# Side-chain replacements in a minibinder against OmpK

The target is the outer membrane protein OmpK from Vibrio.

Target sequence: SKIFMKFAPRMSLDALTGKDLSFGPVQELYIASLIEWDGANGGVNNQKIGLGSDVMVPWLGKIGVNLYATYLGNDKEWNGYHFATNWFKPFYFFENGSFISYQGYIDYQFGMKDEFASSSTGGAMFNGIYWHSDRFAVGYGLK

Starting binder sequence: MSLIALLAALAKLGIDADLDAYNEDGDLILKLAANKDDGKISIYVSSGDGIFHYNYNYDDDDDDDDDFDFFVFAF

In silico complex, binder last:
């Protein structure tokens, strides 16, 4: 069998420059990367690099917003872009410290050659409600 | 250097990072998530019966790291 791996580091631009680069609702900017590979053969399939951000949104709070360019390692060719955003909002706390959250993500890949992607885009989204304890989280979501 | 020590070192340099592993069906089986802002590495382990979560505090020696729930991988 094979295992798919993802590694998604983000380096703070405030940390790199020593300056506060926040503006408006944007709290922080990043150089962002996402590396994906098939663990069965150790091949690096996709290598992505771009810009990330933490953005304050009313009610939802801080969300992640990232935009990448994709390099196909097996084909040795740049192919397309990837927009990704994600959110996590605890919105109800019980007296014992457990809580309920709303969380989700949107992934949207575009500008890809036809042989590598669907005709319109490669998109996925998820949103769901989760119950959190110190040790568990259970939830229900819609894709 | 262990993966947790590496992620902690990166977070101290201002790099937060996720490391995820998925099975052939696309189900998450392991996630390590470092957050540079809270001094924690979140560890999620998934089995067919549930998702278990542990926070490891890499930046604070007075934390309750010892409350790691060993039942996280009982499934």
């Amino acid at each position: 069998s094979k295992i798919f791996m993802k590694f998604a580091p983000r380096m703070s631009l405030d940390a790199l420059t020593g300056k506060d680069l926040s503006f408006g609702p944007v709290q922080e900017l990043y150089i962002a990367s996402l590396i994906e590979w098939d663990g069965a053969n150790g091949g690096v399939n996709n290598q992505k690099i771009g810009l990330g951000s933490d953005v304050m949104v009313p009610w939802l709070g801080k969300i992640g917003v990232n935009l990448y360019a994709t390099y196909l390692g097996n084909d040795k060719e740049w192919n397309g872009y990837h927009f990704a955003t994600n959110w996590f909002k605890p919105f109800y706390f019980f007296e014992n410290g457990s809580f309920i959250s709303y969380q989700g993500y949107i992934d949207y890949q575009f500008g890809m050659k036809d042989e590598f992607a669907s005709s319109s885009t490669g998109g996925a989204m998820f949103n769901g409600i989760y119950w959190h304890s110190d040790r568990f989280a259970v939830g229900y979501g819609l894709k | 250097m262990s993966l947790i020590a590496l992620l902690a070192a990166l977070a101290k340099l201002g790099i937060d990072a996720d490391l995820d592993a998925y099975n052939e069906d696309g189900d998450l089986i392991l996630k390590l998530a470092a957050n540079k802002d809270d001094g924690k590495i979140s560890i999620y382990v998934s089995s067919g019966d549930g998702i278990f979560h542990y926070n490891y505090n890499y930046d604070d020696d007075d934390d309750d790291d010892d409350d790691f729930d060993f039942f996280v991988f009982a499934f």

All structures and effects described here are computed predictions for the binding interface, not measurements.

1. Y22F leaves the modelled interface about as good as that of the starting design, which is retained. In the binder's first strand, Phe22 does what Tyr22 does: it forms a backbone hydrogen bond with target Phe4 and rests against Phe4 and Lys6. The hydroxyl therefore appears dispensable. Elsewhere, binder Ile15 loses contact with target Arg10.

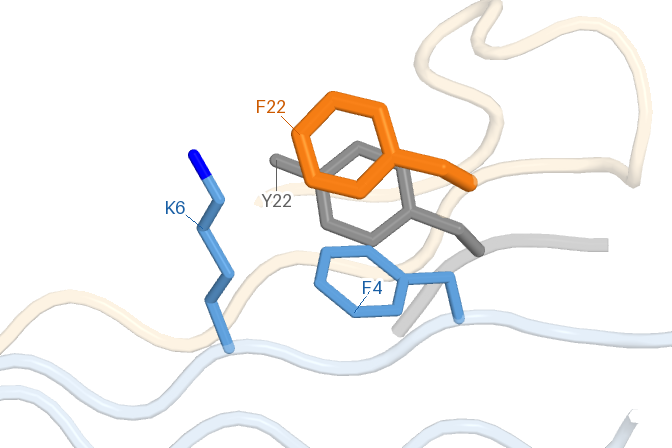
Y22F beside target Phe4 and Lys6, with the old side chain in gray, the new one in orange and target residues in blue. Only one of the repeated predictions is pictured each time, with dashes for its possible hydrogen bonds; a bond that most other predictions lack is treated as absent in the text.

2. D18V is favored by the calculation and becomes the best design so far. Binder residue 18, also in the first strand, keeps its backbone hydrogen bond to target Ala8 and gains no contact, while Ile15 again parts from target Arg10. The benefit may come from strand preference: β-branched valine suits an extended backbone, whereas aspartate is a poor strand former and puts a charge opposite a nonpolar residue.

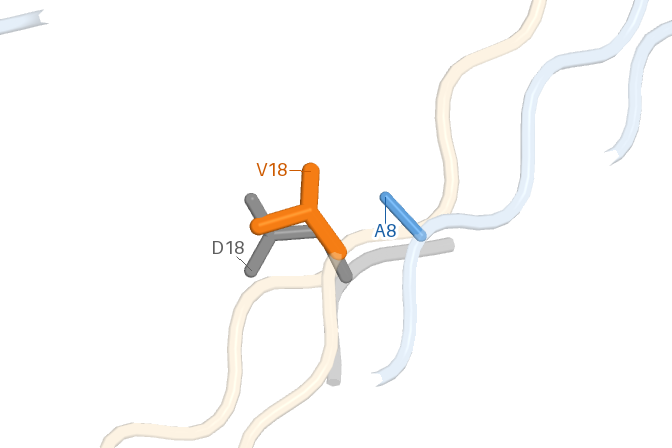
D18V with target Ala8.

3. E24I makes no appreciable difference in silico and is not kept. Glu24, in a binder loop, lies against target Ser1 and Lys2 and hydrogen-bonds to the Lys2 backbone. Isoleucine cannot make that side-chain bond and only grazes Lys2, suggesting that these contacts at the end of the target chain contribute little.

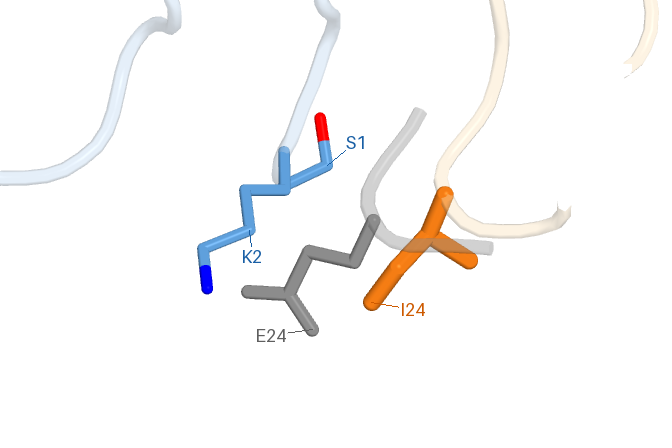
E24I with target Ser1 and Lys2.

4. With V18M, predicted binding is essentially unchanged, and Val18 stays. Binder Met18 preserves the backbone bond to target Ala8 and adds side-chain packing against it. Since this brings no advantage, an uncharged residue comfortable in a strand seems to be enough here.

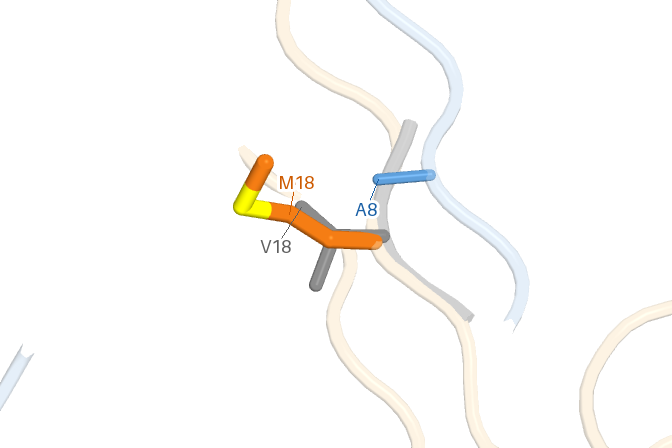
V18M with target Ala8.

5. The calculation is indifferent to F70L, which is set aside. Phe70, in the binder's C-terminal loop, only brushes target Arg135, and Leu70 has no persistent contact with the target. Neighboring Asp69 also comes away from Arg135, so neither contact appears important.

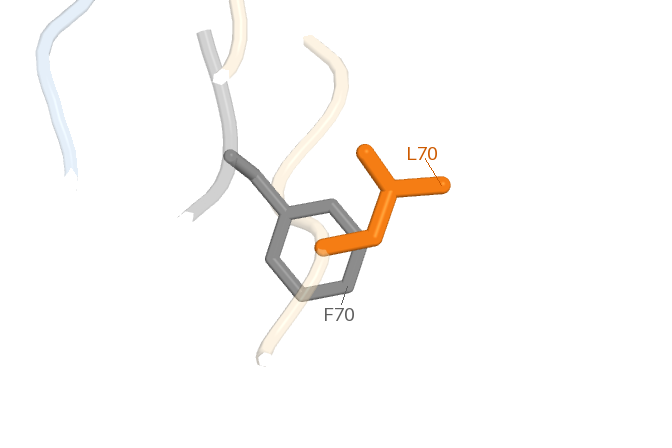
F70L with the old binder laid onto the new pose and no target residue near enough to draw.

6. L13V/I15V performs about as well in silico as the best design so far and is not adopted. In the binder's helix, Val13 skims target Met11 and Ala15 just as Leu13 does. In the first strand, Ile15 contacts target Met11, and Val15 contacts both Met11 and Pro9, so either branched side chain seems to suit this nonpolar patch. Binder Asp16 gains a hydrogen bond to target Tyr30 but approaches the like-charged target Asp54, and binder Asp69 leaves target Arg135. These gains and losses may offset one another.

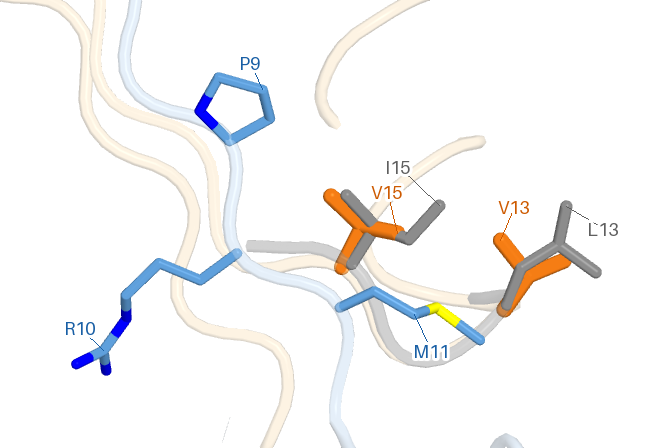
L13V/I15V with target Pro9, Arg10 and Met11.

7. D20Q/F70V neither improves nor weakens the modelled interface, and both replacements are dropped. Binder Gln20 makes the same backbone bond to target Lys6 as Asp20, consistent with a strand position that works through its main chain. Val70 gives up the faint contact of Phe70 with target Arg135, while binder Phe71 settles against target Phe136.

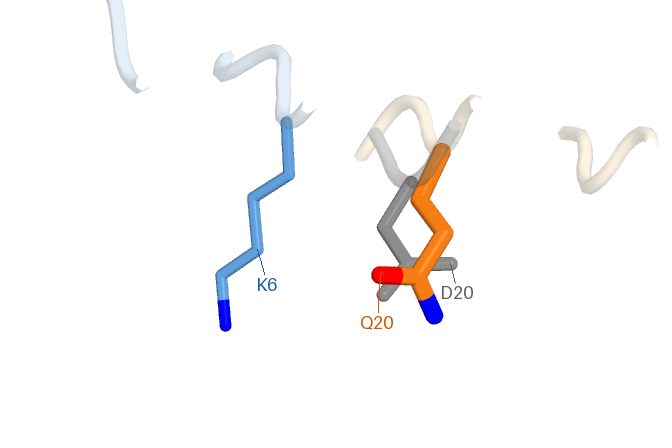
D20Q with target Lys6.

8. F73I is disfavored by the calculation and is discarded. Phe73, in the binder's C-terminal loop, has no lasting target contact, whereas Ile73 lies against target Tyr130. Binder Glu24 loses target Ser1 and binder Asp69 loses target Arg135, but earlier candidates shed those contacts without penalty. The contacts do not explain this result.

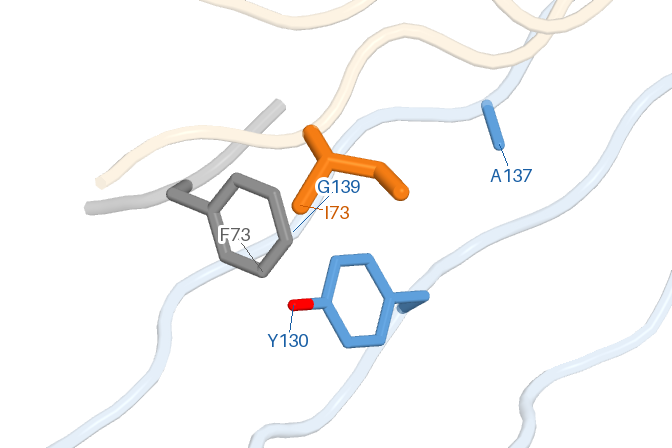
F73I with target Tyr130, Ala137 and Gly139, the old binder laid onto the new pose.

9. V72A/F73Q outperforms the best design so far in silico, and both replacements are carried forward. Neither binder loop position holds a steady target contact before or after, and the only contact change is that binder Glu24 leaves target Ser1. Reducing exposed hydrophobic surface may help, but the contacts offer no explanation, and neither replacement can be credited alone.

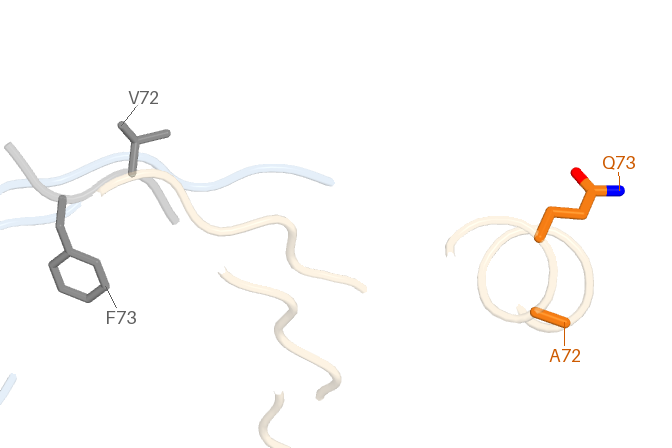
V72A/F73Q with the old binder laid onto the new pose and no target residue within drawing range.

10. With K36L the modelled interface deteriorates, so Lys36 is retained. From a binder loop, the lysine forms a salt bridge with target Glu28, hydrogen-bonds to Tyr30 and lies against Ser12 and Tyr30. Leucine keeps none of these. Binder Gly14 also loses its backbone bond to target Ser12, and Ile15 its contact with target Met11. Two apparent gains do not compensate: binder Ile29 meets target Ile3, and binder Asp37 moves away from the like-charged Glu28. The long, positive side chain probably secures this end of the strand pairing.

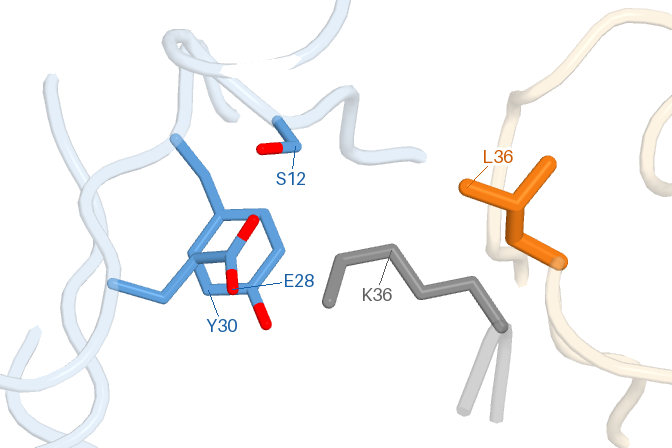
K36L with target Ser12, Glu28 and Tyr30.

11. The A17M candidate is predicted to bind more weakly and is not kept. Ala17, in the binder's first strand, fits against target Phe7 and Pro9, while Met17 contacts only Pro9. The binder changes position on the target, and its Ile15 loses contact with Pro9. The likely reason is that methionine is too large for a place where the chains approach closely.

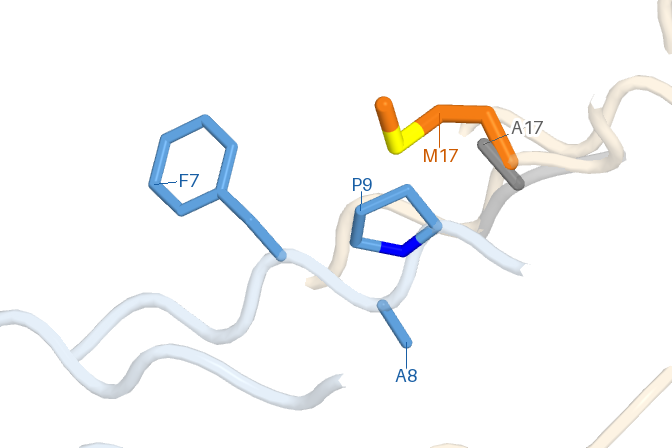
A17M with target Phe7, Ala8 and Pro9.

12. The modelled interface improves with L6F/Y22V, which becomes the best design so far. In the binder's helix, Leu6 has no stable target contact, and Phe6 just reaches target Phe7. Binder Val22 keeps the backbone bond and packing with target Phe4 but lacks the tyrosine's contact with Lys6. The binder resettles, with Ile29 gaining target Ile3 and Leu19 losing target Met5. An aromatic ring is evidently not required at position 22, and valine may support the strand, but the benefit cannot be divided between the two replacements.

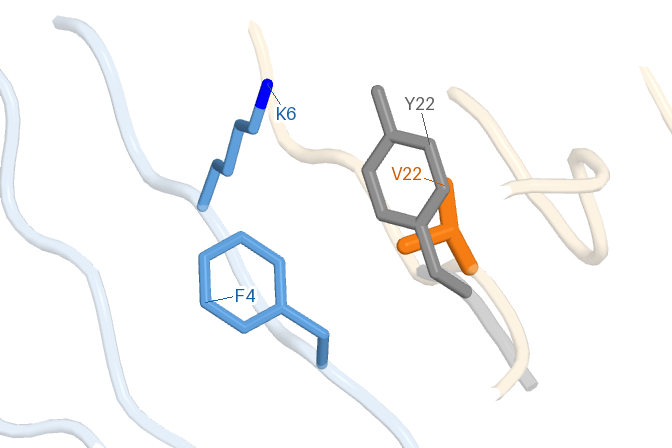
Y22V with target Phe4 and Lys6.

13. H53K is predicted to bind more tightly and is carried forward. In the binder's fourth strand, His53 forms a backbone hydrogen bond with target Arg135. Lys53 instead bonds to the backbone of target Ala137 and rests against it, while binder Ile51 loses its own bond to Ala137. As the binder moves, its Asp16 gains packing with target Arg10, its Gly26 backbone bonds to target Lys143, and its Asp37 nears the like-charged target Asp54. Lysine makes no salt bridge here, so the improvement may reflect the overall repositioning more than any single contact.

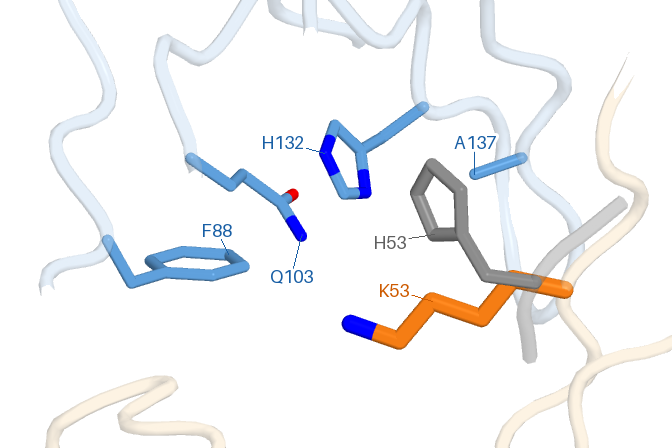
H53K with target Phe88, Gln103, His132 and Ala137, the old binder laid onto the new pose.

14. D16N makes the binder more likely to bind, by the model, and gives the best design so far. Asn16, in the first strand, keeps the backbone bond to target Arg10 but trades the aspartate's salt bridge and packing with Arg10 for a hydrogen bond to target Tyr30. The binder shifts again: Ile51 recovers its backbone bond to target Ala137, and Lys53 hydrogen-bonds to target His132 and the Ser133 backbone. Binder Lys36 releases Tyr30, and binder Gly26 releases target Lys143. A neutral amide may be easier to accommodate near the target's acidic Glu28 and Asp54, although the new fourth-strand bonds could also account for the gain.

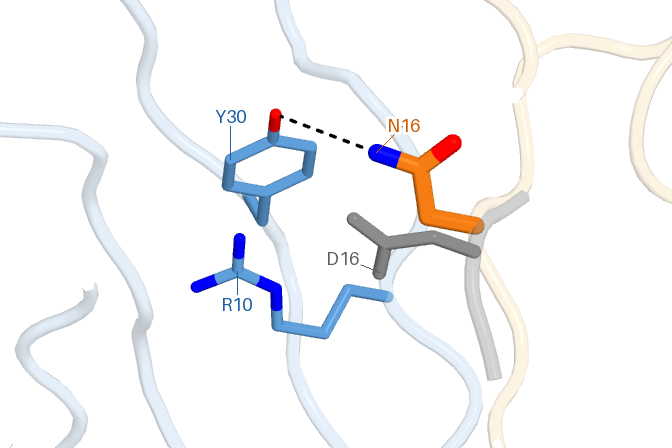
D16N with target Arg10 and Tyr30.

15. V18T is neither favored nor disfavored by the calculation, and Val18 remains. Binder Thr18 is also β-branched and uncharged, and it maintains the backbone bond to target Ala8, so strict hydrophobicity seems unnecessary. Binder Asn16 loses its bond to target Tyr30 without evident cost, suggesting that this bond is not the main benefit of D16N.

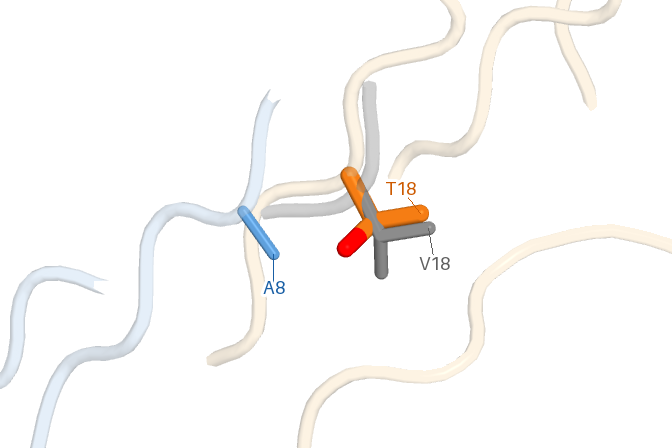
V18T with target Ala8.

16. Predicted binding stays about level with A74L/F75N, which is not adopted. At the binder's C-terminus, Ala74 is in marginal contact with target Asn86, and Phe75 with target Ala84, Thr85, Asn86 and Asp107. After the replacements, both positions lightly touch target Lys6, and Asn75 also brushes target Tyr105. The tail appears to exchange one loose resting place for another.

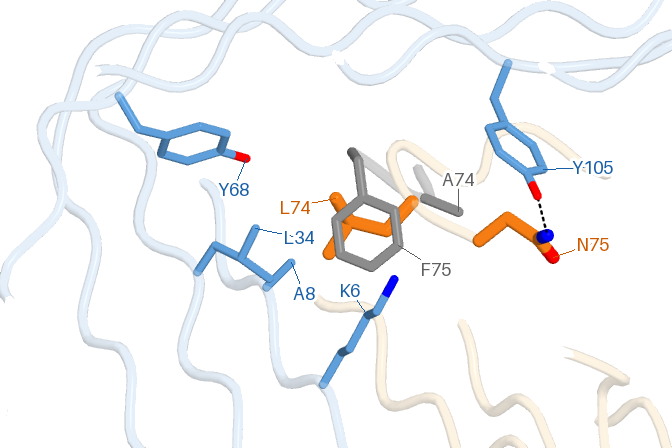
A74L/F75N with target Lys6, Ala8, Leu34, Tyr68 and Tyr105, the old binder laid onto the new pose.

17. F70L, now made on the updated binder, has no clear effect in silico and is left out. Neither side chain at this loop position engages the target steadily. Binder Phe68 and Gln73 gain contacts with target Lys62 and Asn86, respectively, while binder Asn16 loses its bond to target Tyr30. Once more, the tail's contacts change with little consequence.

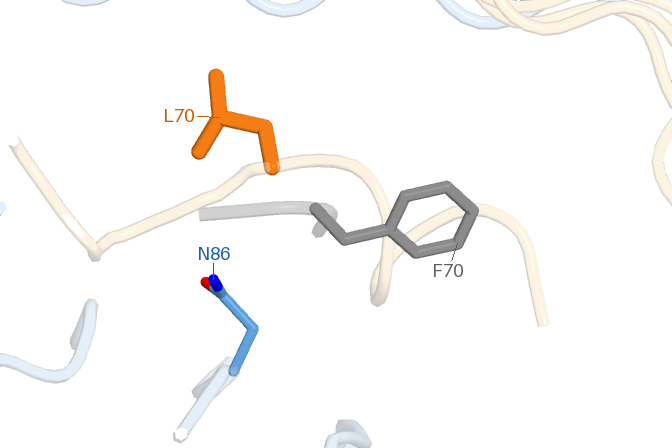
F70L with target Asn86, the old binder laid onto the new pose.

The best design overall is candidate 14, which carries L6F/D16N/D18V/Y22V/H53K/V72A/F73Q. It outperforms the starting design in silico by a large margin, and its interface is predicted with confidence.

Final binder sequence: MSLIAFLAALAKLGINAVLDAVNEDGDLILKLAANKDDGKISIYVSSGDGIFKYNYNYDDDDDDDDDFDFFAQAF

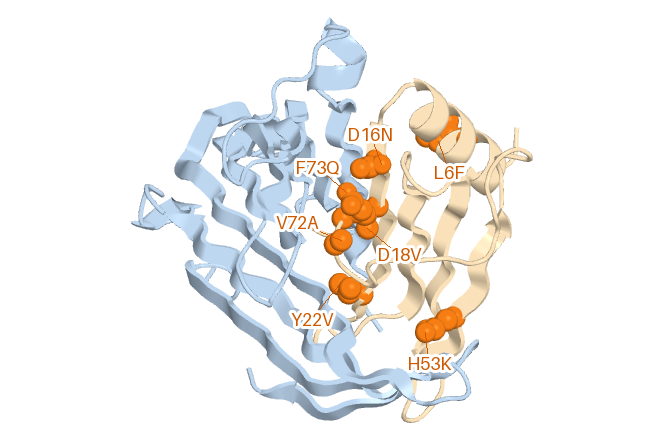
The whole final complex, with the target in pale blue, the binder in pale orange and side chains that differ from the start as orange spheres.

Against OmpK, the predictions favor a binder that pairs with two stretches of target backbone. In the main pairing, binder residues 14, 16, 18, 20 and 22 hydrogen-bond to target Ser12, Arg10, Ala8, Lys6 and Phe4, respectively. Position 16 does better with asparagine than aspartate, even at the cost of a salt bridge. Position 18 prefers an uncharged strand former such as valine, threonine or methionine, and position 22 accepts an aromatic residue or valine. Between them, nonpolar binder residues Ile15, Ala17, Leu19 and Ala21 cover target Met11, Pro9, Phe7 and Met5, with a small side chain preferred at 17. Binder Ile29 adds contact with target Ile3, and Lys36 supplies a positive charge for target Glu28.

In the second pairing, binder Ile51 and Lys53 bond to the backbones of target Ala137 and Arg135, and Phe52 lies against target Phe136. Lysine is favored over histidine at 53, where its long side chain can reach target His132 and Ser133. The binder's C-terminal loop touches target Asn86 and Gln103 in the final model, but its contacts vary and are a poor guide to improvement. The predictions argue against aspartate at 16 or 18, bulk at 17, a hydrophobic substitute for Lys36 and isoleucine at 73.